The target was a Cd(II)/Pb(II)-responsive transcriptional regulator from Pseudomonadota.

Target sequence: MRIGELSRSTGVDIETIRFYEKSGLLPPPARSENGYRDYAHAHLERLAFIRHCRALDMSLADVALLLDSLGTRDPEALVQVDVLVASQLGKVRARLKSMQALEAQLVALQKRCDADHDHHACGILEELVSAAHGEACACHPGATAASPGARPASADHADAAPRSR

Starting nanobody, numbered sequentially along the chain: QVQLVESGGGLVQAGGSLRLSCAASGSISSFYSVGWYRQAPGKQRELVAVIKSSGFKYYADSVEGRSTISSDNAKNTVYLQLSSLKPEDTAVYYCNALRLSRARAGKIYRYWGQGTQVTVSS

This is the structural model for those sequences.
Amino acid sequence: MRIGELSRSTGVDIETIRFYEKSGLLPPPARSENGYRDYAHAHLERLAFIRHCRALDMSLADVALLLDSLGTRDPEALVQVDVLVASQLGKVRARLKSMQALEAQLVALQKRCDADHDHHACGILEELVSAAHGEACACHPGATAASPGARPASADHADAAPRSR
Amino acid sequence: QVQLVESGGGLVQAGGSLRLSCAASGSISSFYSVGWYRQAPGKQRELVAVIKSSGFKYYADSVEGRSTISSDNAKNTVYLQLSSLKPEDTAVYYCNALRLSRARAGKIYRYWGQGTQVTVSS
């Protein structure tokens, strides 16, 4: 198949396919009599595997280890796959902990906003602008995310920076 | 062509400590990982510890809490510090390095040192 068909079949753009070939992750294709690249089904399978691993936030070096290990029965090489899996699991677990901490912060902010919504400007907007850059505050009528206009420290509620936490 | 030379082995009393060194003939920053395996007489070779170029460190359960792997890129050397040594730690310790092939897709080159003997007496 030609590179355009390979790109459509895998969802990987042509420049990325050529980069993988140049970098050695994808073996060079056969050439037709006209000199065009002729990719086999094996290239499609390998590219789909690479894409899947990259979607899991694996480095290209990690993907190279996995690709090498698919063709080996060497016990020491397979132990390195176990090391890779342990490394990736640690990254996923760290991200889960960060997401749980963010959830707790948002719950706390929501409780503060609910407690003050009748009397004060929304401090959620101020904290989001200072920390994450600007989403509209849904908890107070008329509040906007991009430029809250609220004071940073002197007001009652929600002018506290997340740093105090 | 990569050469790995282990050193720092020897005879040590139980409860003692050793630092093993693996000196590479080239830049260790170019490796995917460098690690230590060991083989006791009549046993299969087993993983001890690995350091990846990313800085991630992995320890086998048998040495967790008693070992520290580290690298010195300026000296092209990887170290394994072993403490609270037990007679069960007696083995030949081998340095192992992995390097990515630039010329062959998905190929990793694997290199082994000659090994250094560690003997822990009770």
């Amino acid at each position: 198949m030609r590179i355009g068909e390979l790109s459509r079949s895998t969802g990987v753009d042509i420049e990325t396919i050529r980069f993988y070939e140049k970098s050695g992750l994808l073996p060079p294709p056969a050439r037709s009599e006209n000199g065009y690249r002729d990719y086999a089904h094996a290239h499609l399978e390998r590219l789909a595997f690479i894409r899947h691993c990259r979607a899991l936030d694996m480095s290209l070096a990690d993907v190279a280890l996995l690709l090498d290990s698919l063709g080996t029965r060497d016990p020491e090489a397979l132990v390195q796959v176990d090391v890779l899996v342990a490394s990736q699991l640690g990254k996923v677990r760290a991200r889960l902990k960060s997401m749980q901490a963010l959830e707790a912060q948002l719950v706390a902010l929501q409780k503060r906003c609910d407690a003050d919504h009748d009397h004060h400007a929304c401090g959620i907007l101020e904290e989001l602008v200072s920390a994450a850059h600007g989403e509209a505050c849904a908890c107070h009528p008329g509040a906007t995310a991009a430029s809250p206009g609220a004071r940073p420290a002197s007001a009652d509620h929600a002018d506290a920076a997340p740093r105090s936490r | 062509q990569v050469q790995l030379v282990e050193s720092g082995g020897g005879l040590v009393q139980a409860g003692g400590s050793l630092r093993l060194s693996c000196a590479a003939s080239g830049s260790i920053s170019s490796f995917y990982s460098v690690g230590w395996y060991r083989q006791a007489p009549g046993k299969q070779r087993e993983l001890v510890a690995v350091i990846k170029s990313s800085g991630f460190k992995y320890y086998a359960d048998s040495v967790e809490g008693r070992s520290t792997i580290s690298s010195d890129n300026a000296k092209n050397t990887v170290y394994l510090q072993l403490s609270s040594l037990k007679p069960e730690d007696t083995a030949v310790y081998y340095c192992n390095a992995l390097r990515l092939s630039r010329a062959r897709a998905g190929k990793i080159y694997r290199y082994w040192g000659q090994g250094t003997q560690v003997t822990v007496s009770s």

All the structures and binding effects described here were computed predictions, and none was measured in a laboratory.

We began with three mutations in the nanobody, F56A, G106I and I108Y, and the variant behaved in the model as a severely compromised binder. In CDR2, F56 had rested on target A86 and S87. In CDR3, G106 had made backbone hydrogen bonds to target G24 and D68, while I108 lay against A64, L65 and D68. The variant had no reliable pose. Removing a ring and crowding a close backbone contact were both plausible causes, but their effects could not be separated.

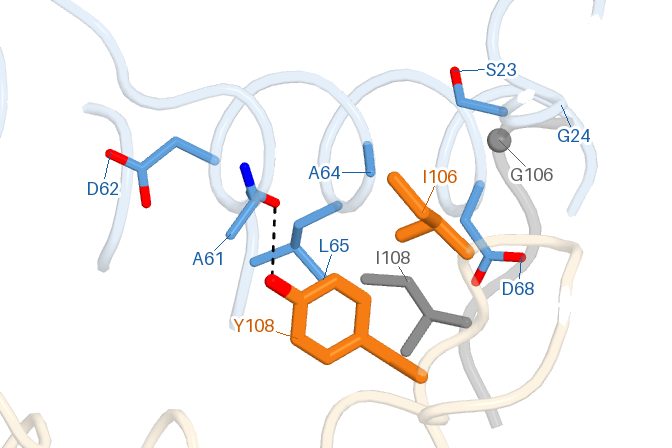
I108Y and G106I near target G24, A64, L65 and D68, with old side chains in gray, new ones in orange and target residues in blue. Throughout, dashed lines are the polar contacts of just the one model drawn; only those that persist from model to model count as bonds in the text.

Next came R110D in CDR3, predicted to bind far more loosely than the starting design. The arginine had formed a salt bridge with target D68 and touched A77. With aspartate, the model could not place the nanobody with confidence. The likely reason was that a short, negative side chain now faced an acidic patch.

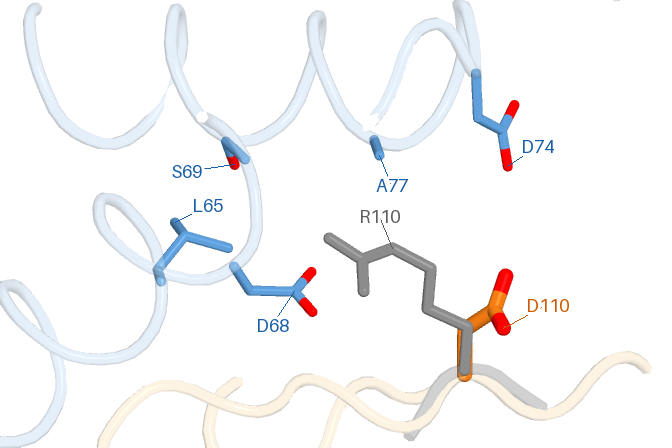
R110D, overlaid on the earlier pose, near target D68, D74 and A77.

The following step paired F56M with L98I, and the model suggested that this greatly hindered recognition of the target. The nanobody's F56 had covered target A86 and S87, and its L98, in CDR3, had leaned on Q80. No dependable pose remained. Both replacements were hydrophobic, so shape may have mattered: methionine lacks a flat ring, and isoleucine branches closer to the backbone than leucine.

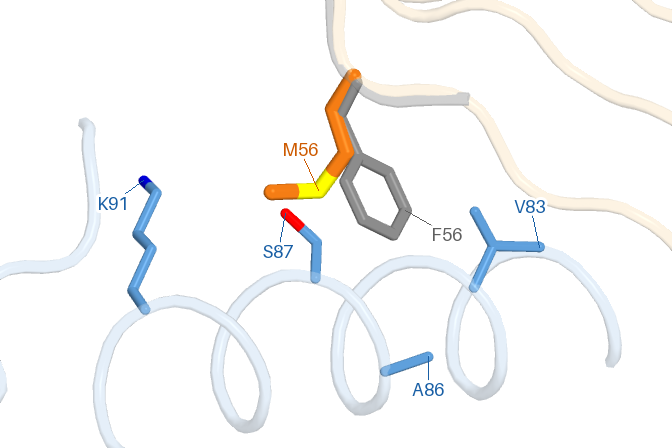
F56M, overlaid on the earlier pose, near target V83, A86 and S87.

A105P, in CDR3, appeared to impair predicted binding sharply. The alanine had nestled against target residues G24 to P27, with backbone hydrogen bonds to G24 and R46. The proline variant gave no trustworthy pose. Proline restricts the backbone and has no amide hydrogen to donate, which may have been incompatible with this particular arrangement of the loop.

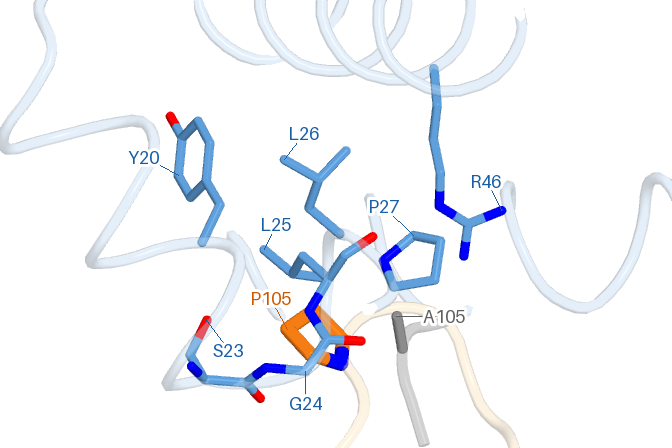
A105P, overlaid on the earlier pose, near target G24, L25, L26, P27 and R46.

For the variant with Y32N, R104H and R110Y, the computed strength of binding shrank drastically. Y32, in CDR1, had lain across target A61, D62 and L65 and hydrogen-bonded to D62. The nanobody's R104 had only grazed target G24, whereas R110 had paired with D68. With no convincing pose to inspect, we could only suspect the loss of the Y32 ring or the R110 charge.

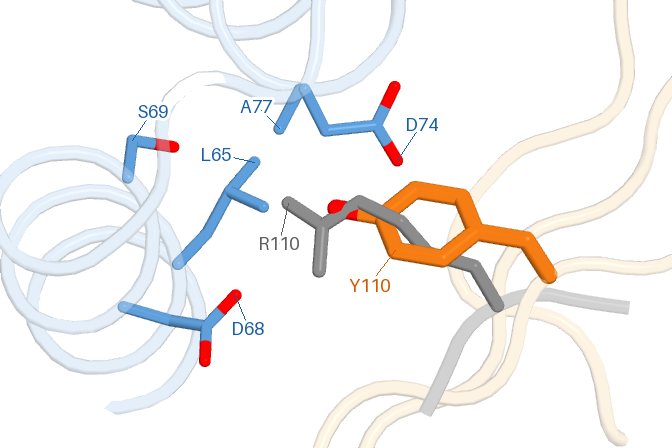
R110Y near target L65, D68, D74 and A77.

The variant with S33T, S54D and R102E behaved in the model as an improved binder. In CDR1, S33 had hardly reached target Q80, but threonine, with its extra methyl group, packed against it and formed a hydrogen bond. In CDR2, S54 had lacked a steady partner, but aspartate made a salt bridge with target K91. In CDR3, R102 had brushed target S23, and glutamate made no lasting contact.

Elsewhere, the nanobody's K52 gained packing on target V83 and S87, while Y37 lost its hydrogen bond to Q80 and I108 left A64. The new polar pairs offered a reasonable explanation, though no single mutation could be credited. All three were carried forward as the best design so far.

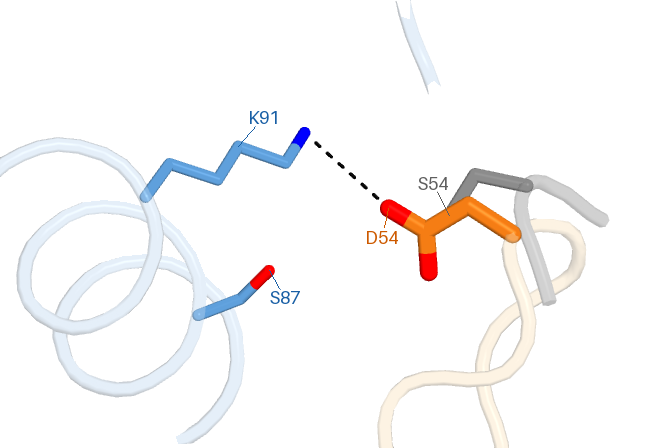
S54D near target S87 and K91.

On this background we tried A105P again, and predicted binding was about level with the best design so far. Here the alanine had made a backbone hydrogen bond to target S23 and touched L25, while proline simply rested on S23. The loop had already left its original contacts, which may explain why the same mutation was now tolerated. It was not kept.

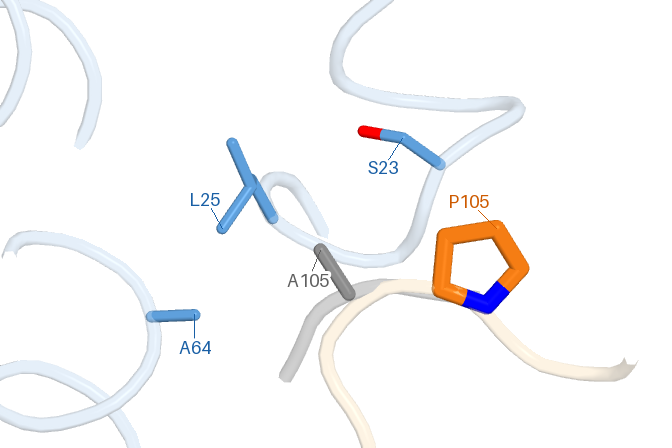
A105P near target S23, L25 and A64.

The next step was I108F, which the model suggested enhanced recognition of the target. Isoleucine had touched target L65 and D68, and phenylalanine kept both while also reaching A64. The larger ring probably covered this small hydrophobic patch more fully. The nanobody's R110 also gained a salt bridge with target D74, although A105 slipped off L25. I108F joined the best design so far.

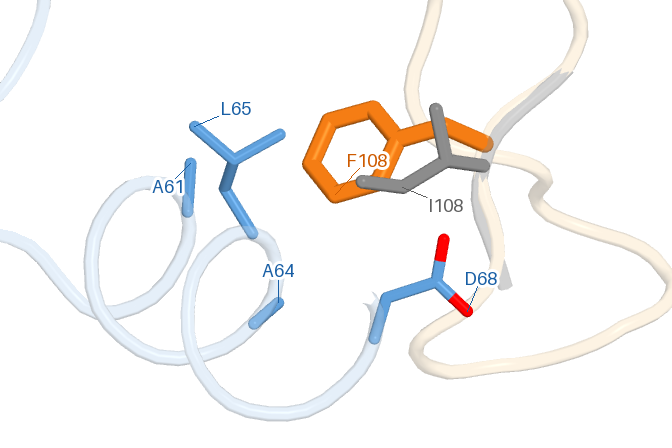
I108F near target A61, A64, L65 and D68.

Y32L with D54Y appeared to damage predicted binding badly. The nanobody's Y32 had supplied packing on target A61, D62 and L65 plus a hydrogen bond to D62, and its D54 had paired with K91. No credible pose was found. Leucine could not make that hydrogen bond, nor tyrosine that salt bridge, so either loss might have been responsible.

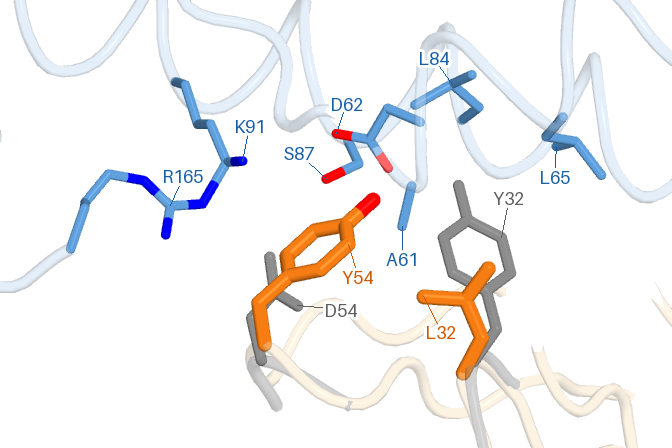
Y32L and D54Y, overlaid on the earlier pose, near target A61, D62, L65 and K91.

With T33N and D54S, the expected strength of binding fell steeply. The nanobody's T33 had packed against and hydrogen-bonded to target Q80, and D54 had engaged K91. The variant's placement was uncertain. Asparagine remained polar but lacked threonine's methyl group, and serine gave up the charge, so two recently gained contacts were put at risk together.

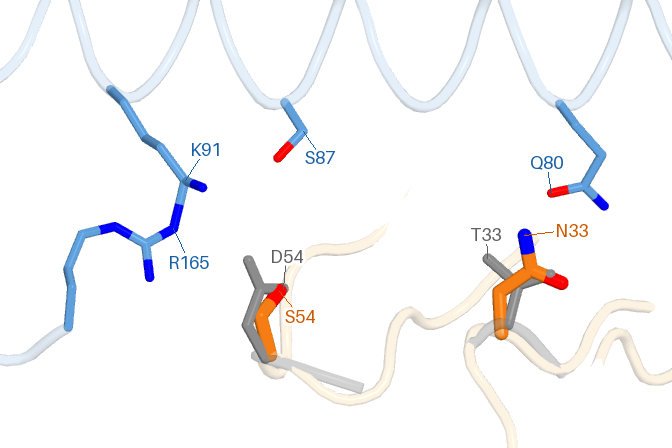
T33N and D54S, overlaid on the earlier pose, near target Q80, S87 and K91.

The variant carrying Y32F, V50Y and D54E behaved computationally as a much poorer binder, with no reliable pose. Phenylalanine lacked the hydroxyl that Y32 could offer target D62. Tyrosine added considerable bulk where V50, in CDR2, had sat against target V83. Glutamate preserved the charge facing target K91. A lost hydrogen bond or crowding seemed the likelier causes, but neither was tested alone.

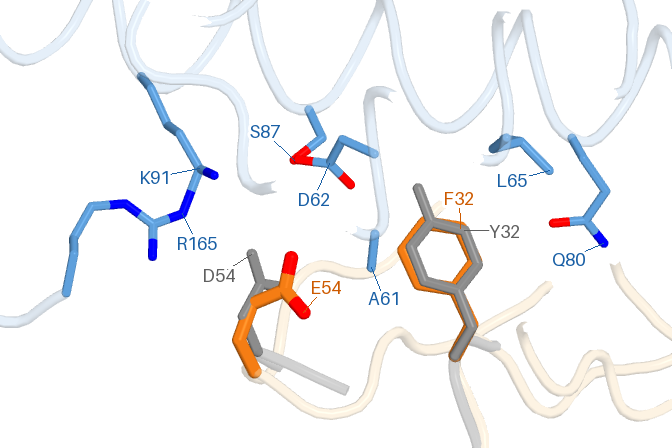
Y32F and D54E, overlaid on the earlier pose, near target A61, D62, L65 and K91.

K52T with Y109D was predicted to bind more tightly than the best design so far. In CDR2, K52 had formed a salt bridge with target D62 and packed on V83 and S87, whereas threonine only skimmed V83. Position 109, in CDR3, had no steady contact before or after. Elsewhere, the nanobody's Y58 gained packing on target D82, G106 gained a backbone hydrogen bond to S23, and F108 left D68. The mutated residues' own contacts did not explain the gain, which may have come from the interface resettling. Both mutations were carried forward.

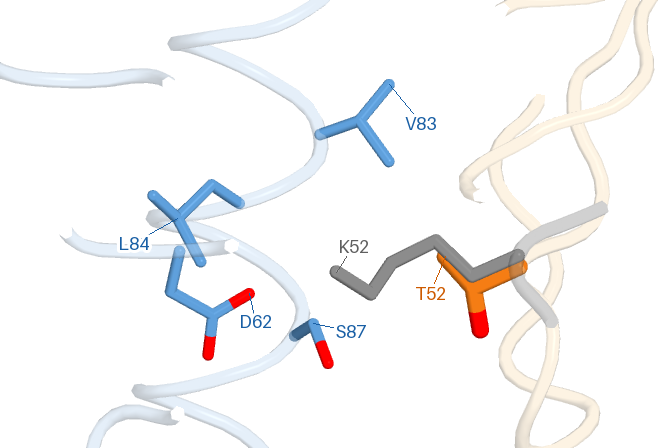
K52T near target D62, V83 and S87.

We then combined D54S with R110P, and the model suggested that recognition suffered greatly. The nanobody's D54 had paired with target K91, while R110 by now bridged to D74 and E76 and packed on E76 and A77. The variant had no well-defined pose. Neither replacement could form salt bridges, and proline may also have strained the loop.

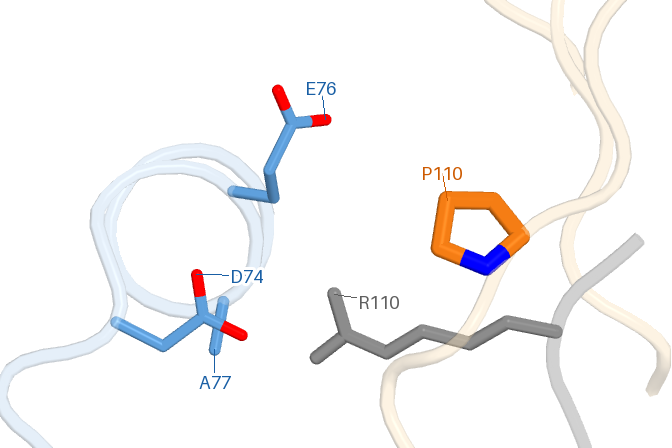
R110P near target D74, E76 and A77.

Y32Q, F56Y and L98V together appeared to impair predicted binding, though less severely. At nanobody position 32, glutamine only grazed target A61, losing tyrosine's hold on D62 and L65. Y56 kept the contacts with target A86 and S87, but the shorter V98 scarcely reached Q80. Nearby, the nanobody's L100 left target A61, and R110 traded its salt bridges with D74 and E76 for one with D68. New packing of Y37 on target E76 and F108 on D68 evidently did not compensate. Thinner packing at positions 32 and 98 was a plausible cause.

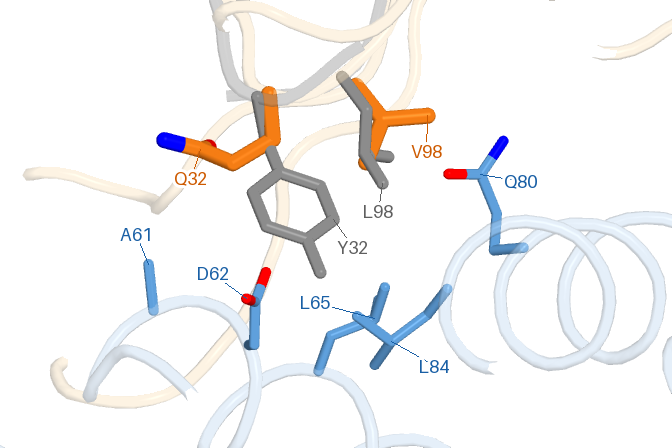
Y32Q and L98V near target A61, D62, L65 and Q80.

For Y32L, F56L and R110Q, the modelled strength of binding dropped sharply, and no dependable pose emerged. The two rings had covered separate target patches, Y32 around D62 and F56 at A86 and S87, while R110 had paired with D74 and E76. Leucine offered less flat surface and glutamine no charge, so any of the three could have contributed.

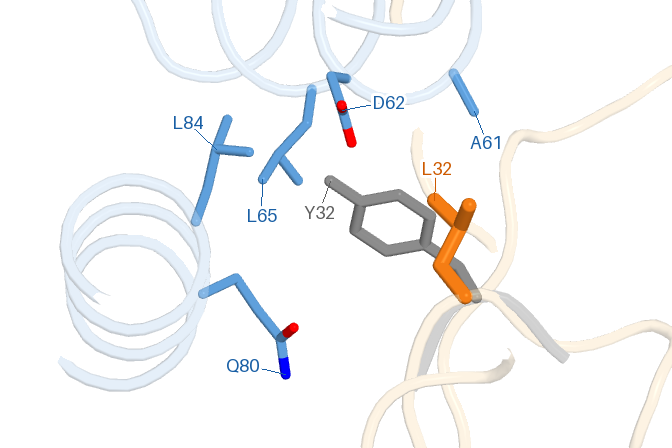
Y32L, overlaid on the earlier pose, near target A61, D62 and L65.

Variant Y58F behaved in the model as a binder roughly equivalent to the best design so far. At this CDR2 position, tyrosine and phenylalanine both lay against target D82, V83 and A86. The ring apparently did the work, with little need for the hydroxyl. The mutation was not kept.

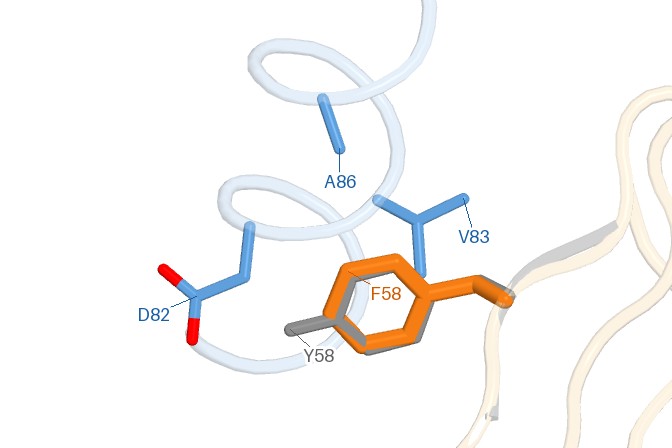
Y58F near target D82, V83 and A86.

D54E, on its own, was predicted to bind about as tightly as the best design so far. Glutamate formed the same salt bridge with target K91, whose flexible side chain presumably accommodated the extra length. This pointed to Y32F or V50Y as the trouble in the earlier triple variant, although the background had since changed. Aspartate stayed.

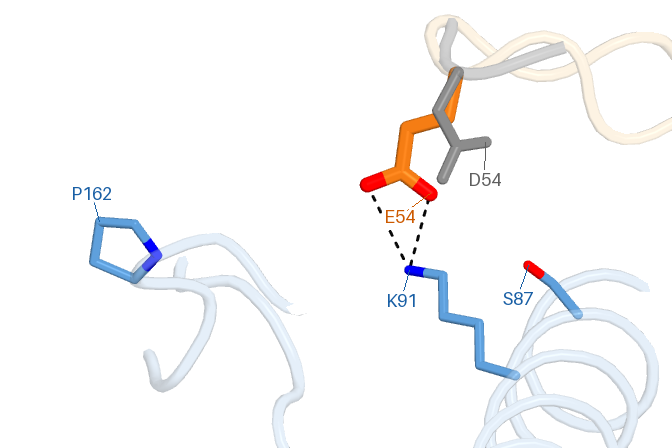
D54E near target S87 and K91.

The best design overall carried S33T, K52T, S54D, R102E, I108F and Y109D. It was predicted to bind far better than the starting nanobody, with a confidently modelled interface.

Final sequence: QVQLVESGGGLVQAGGSLRLSCAASGSISSFYTVGWYRQAPGKQRELVAVITSDGFKYYADSVEGRSTISSDNAKNTVYLQLSSLKPEDTAVYYCNALRLSEARAGKFDRYWGQGTQVTVSS

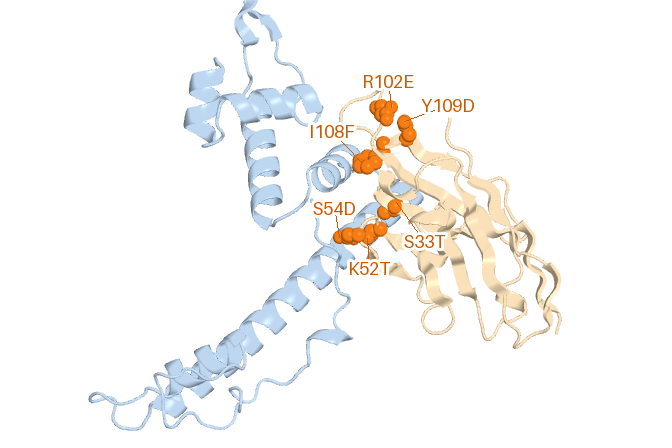
The final complex, with the target in pale blue, the nanobody in pale orange and side chains that differ from the start as orange spheres.

So what did this target want? The predictions favored aromatic rings on its helical surfaces: the nanobody's Y32 on target A61, D62 and L65, F108 on A64 and L65, F56 on A86 and S87, and tyrosine or phenylalanine at 58 on D82, V83 and A86. Between them, the nanobody's T33 and L98 met target Q80, while L47, V50 and L100 covered V79, V83 and A61.

They also favored complementary charges: aspartate or glutamate at nanobody position 54 for target K91, and arginine at 110 for D74 and E76. The nanobody's K107 paired with target D68, and its framework R45 with E76. Not every salt bridge was needed, since the one from nanobody K52 was lost in a step that improved predicted binding.

The clearest thing to avoid was a negative charge at nanobody position 110, while proline at 105 depended on the background and brought no gain. The predictions also argued against replacing Y32, removing the ring at 56, changing L98, enlarging V50 or G106, or neutralizing 54 or 110, although those warnings all came from mutations made in combination.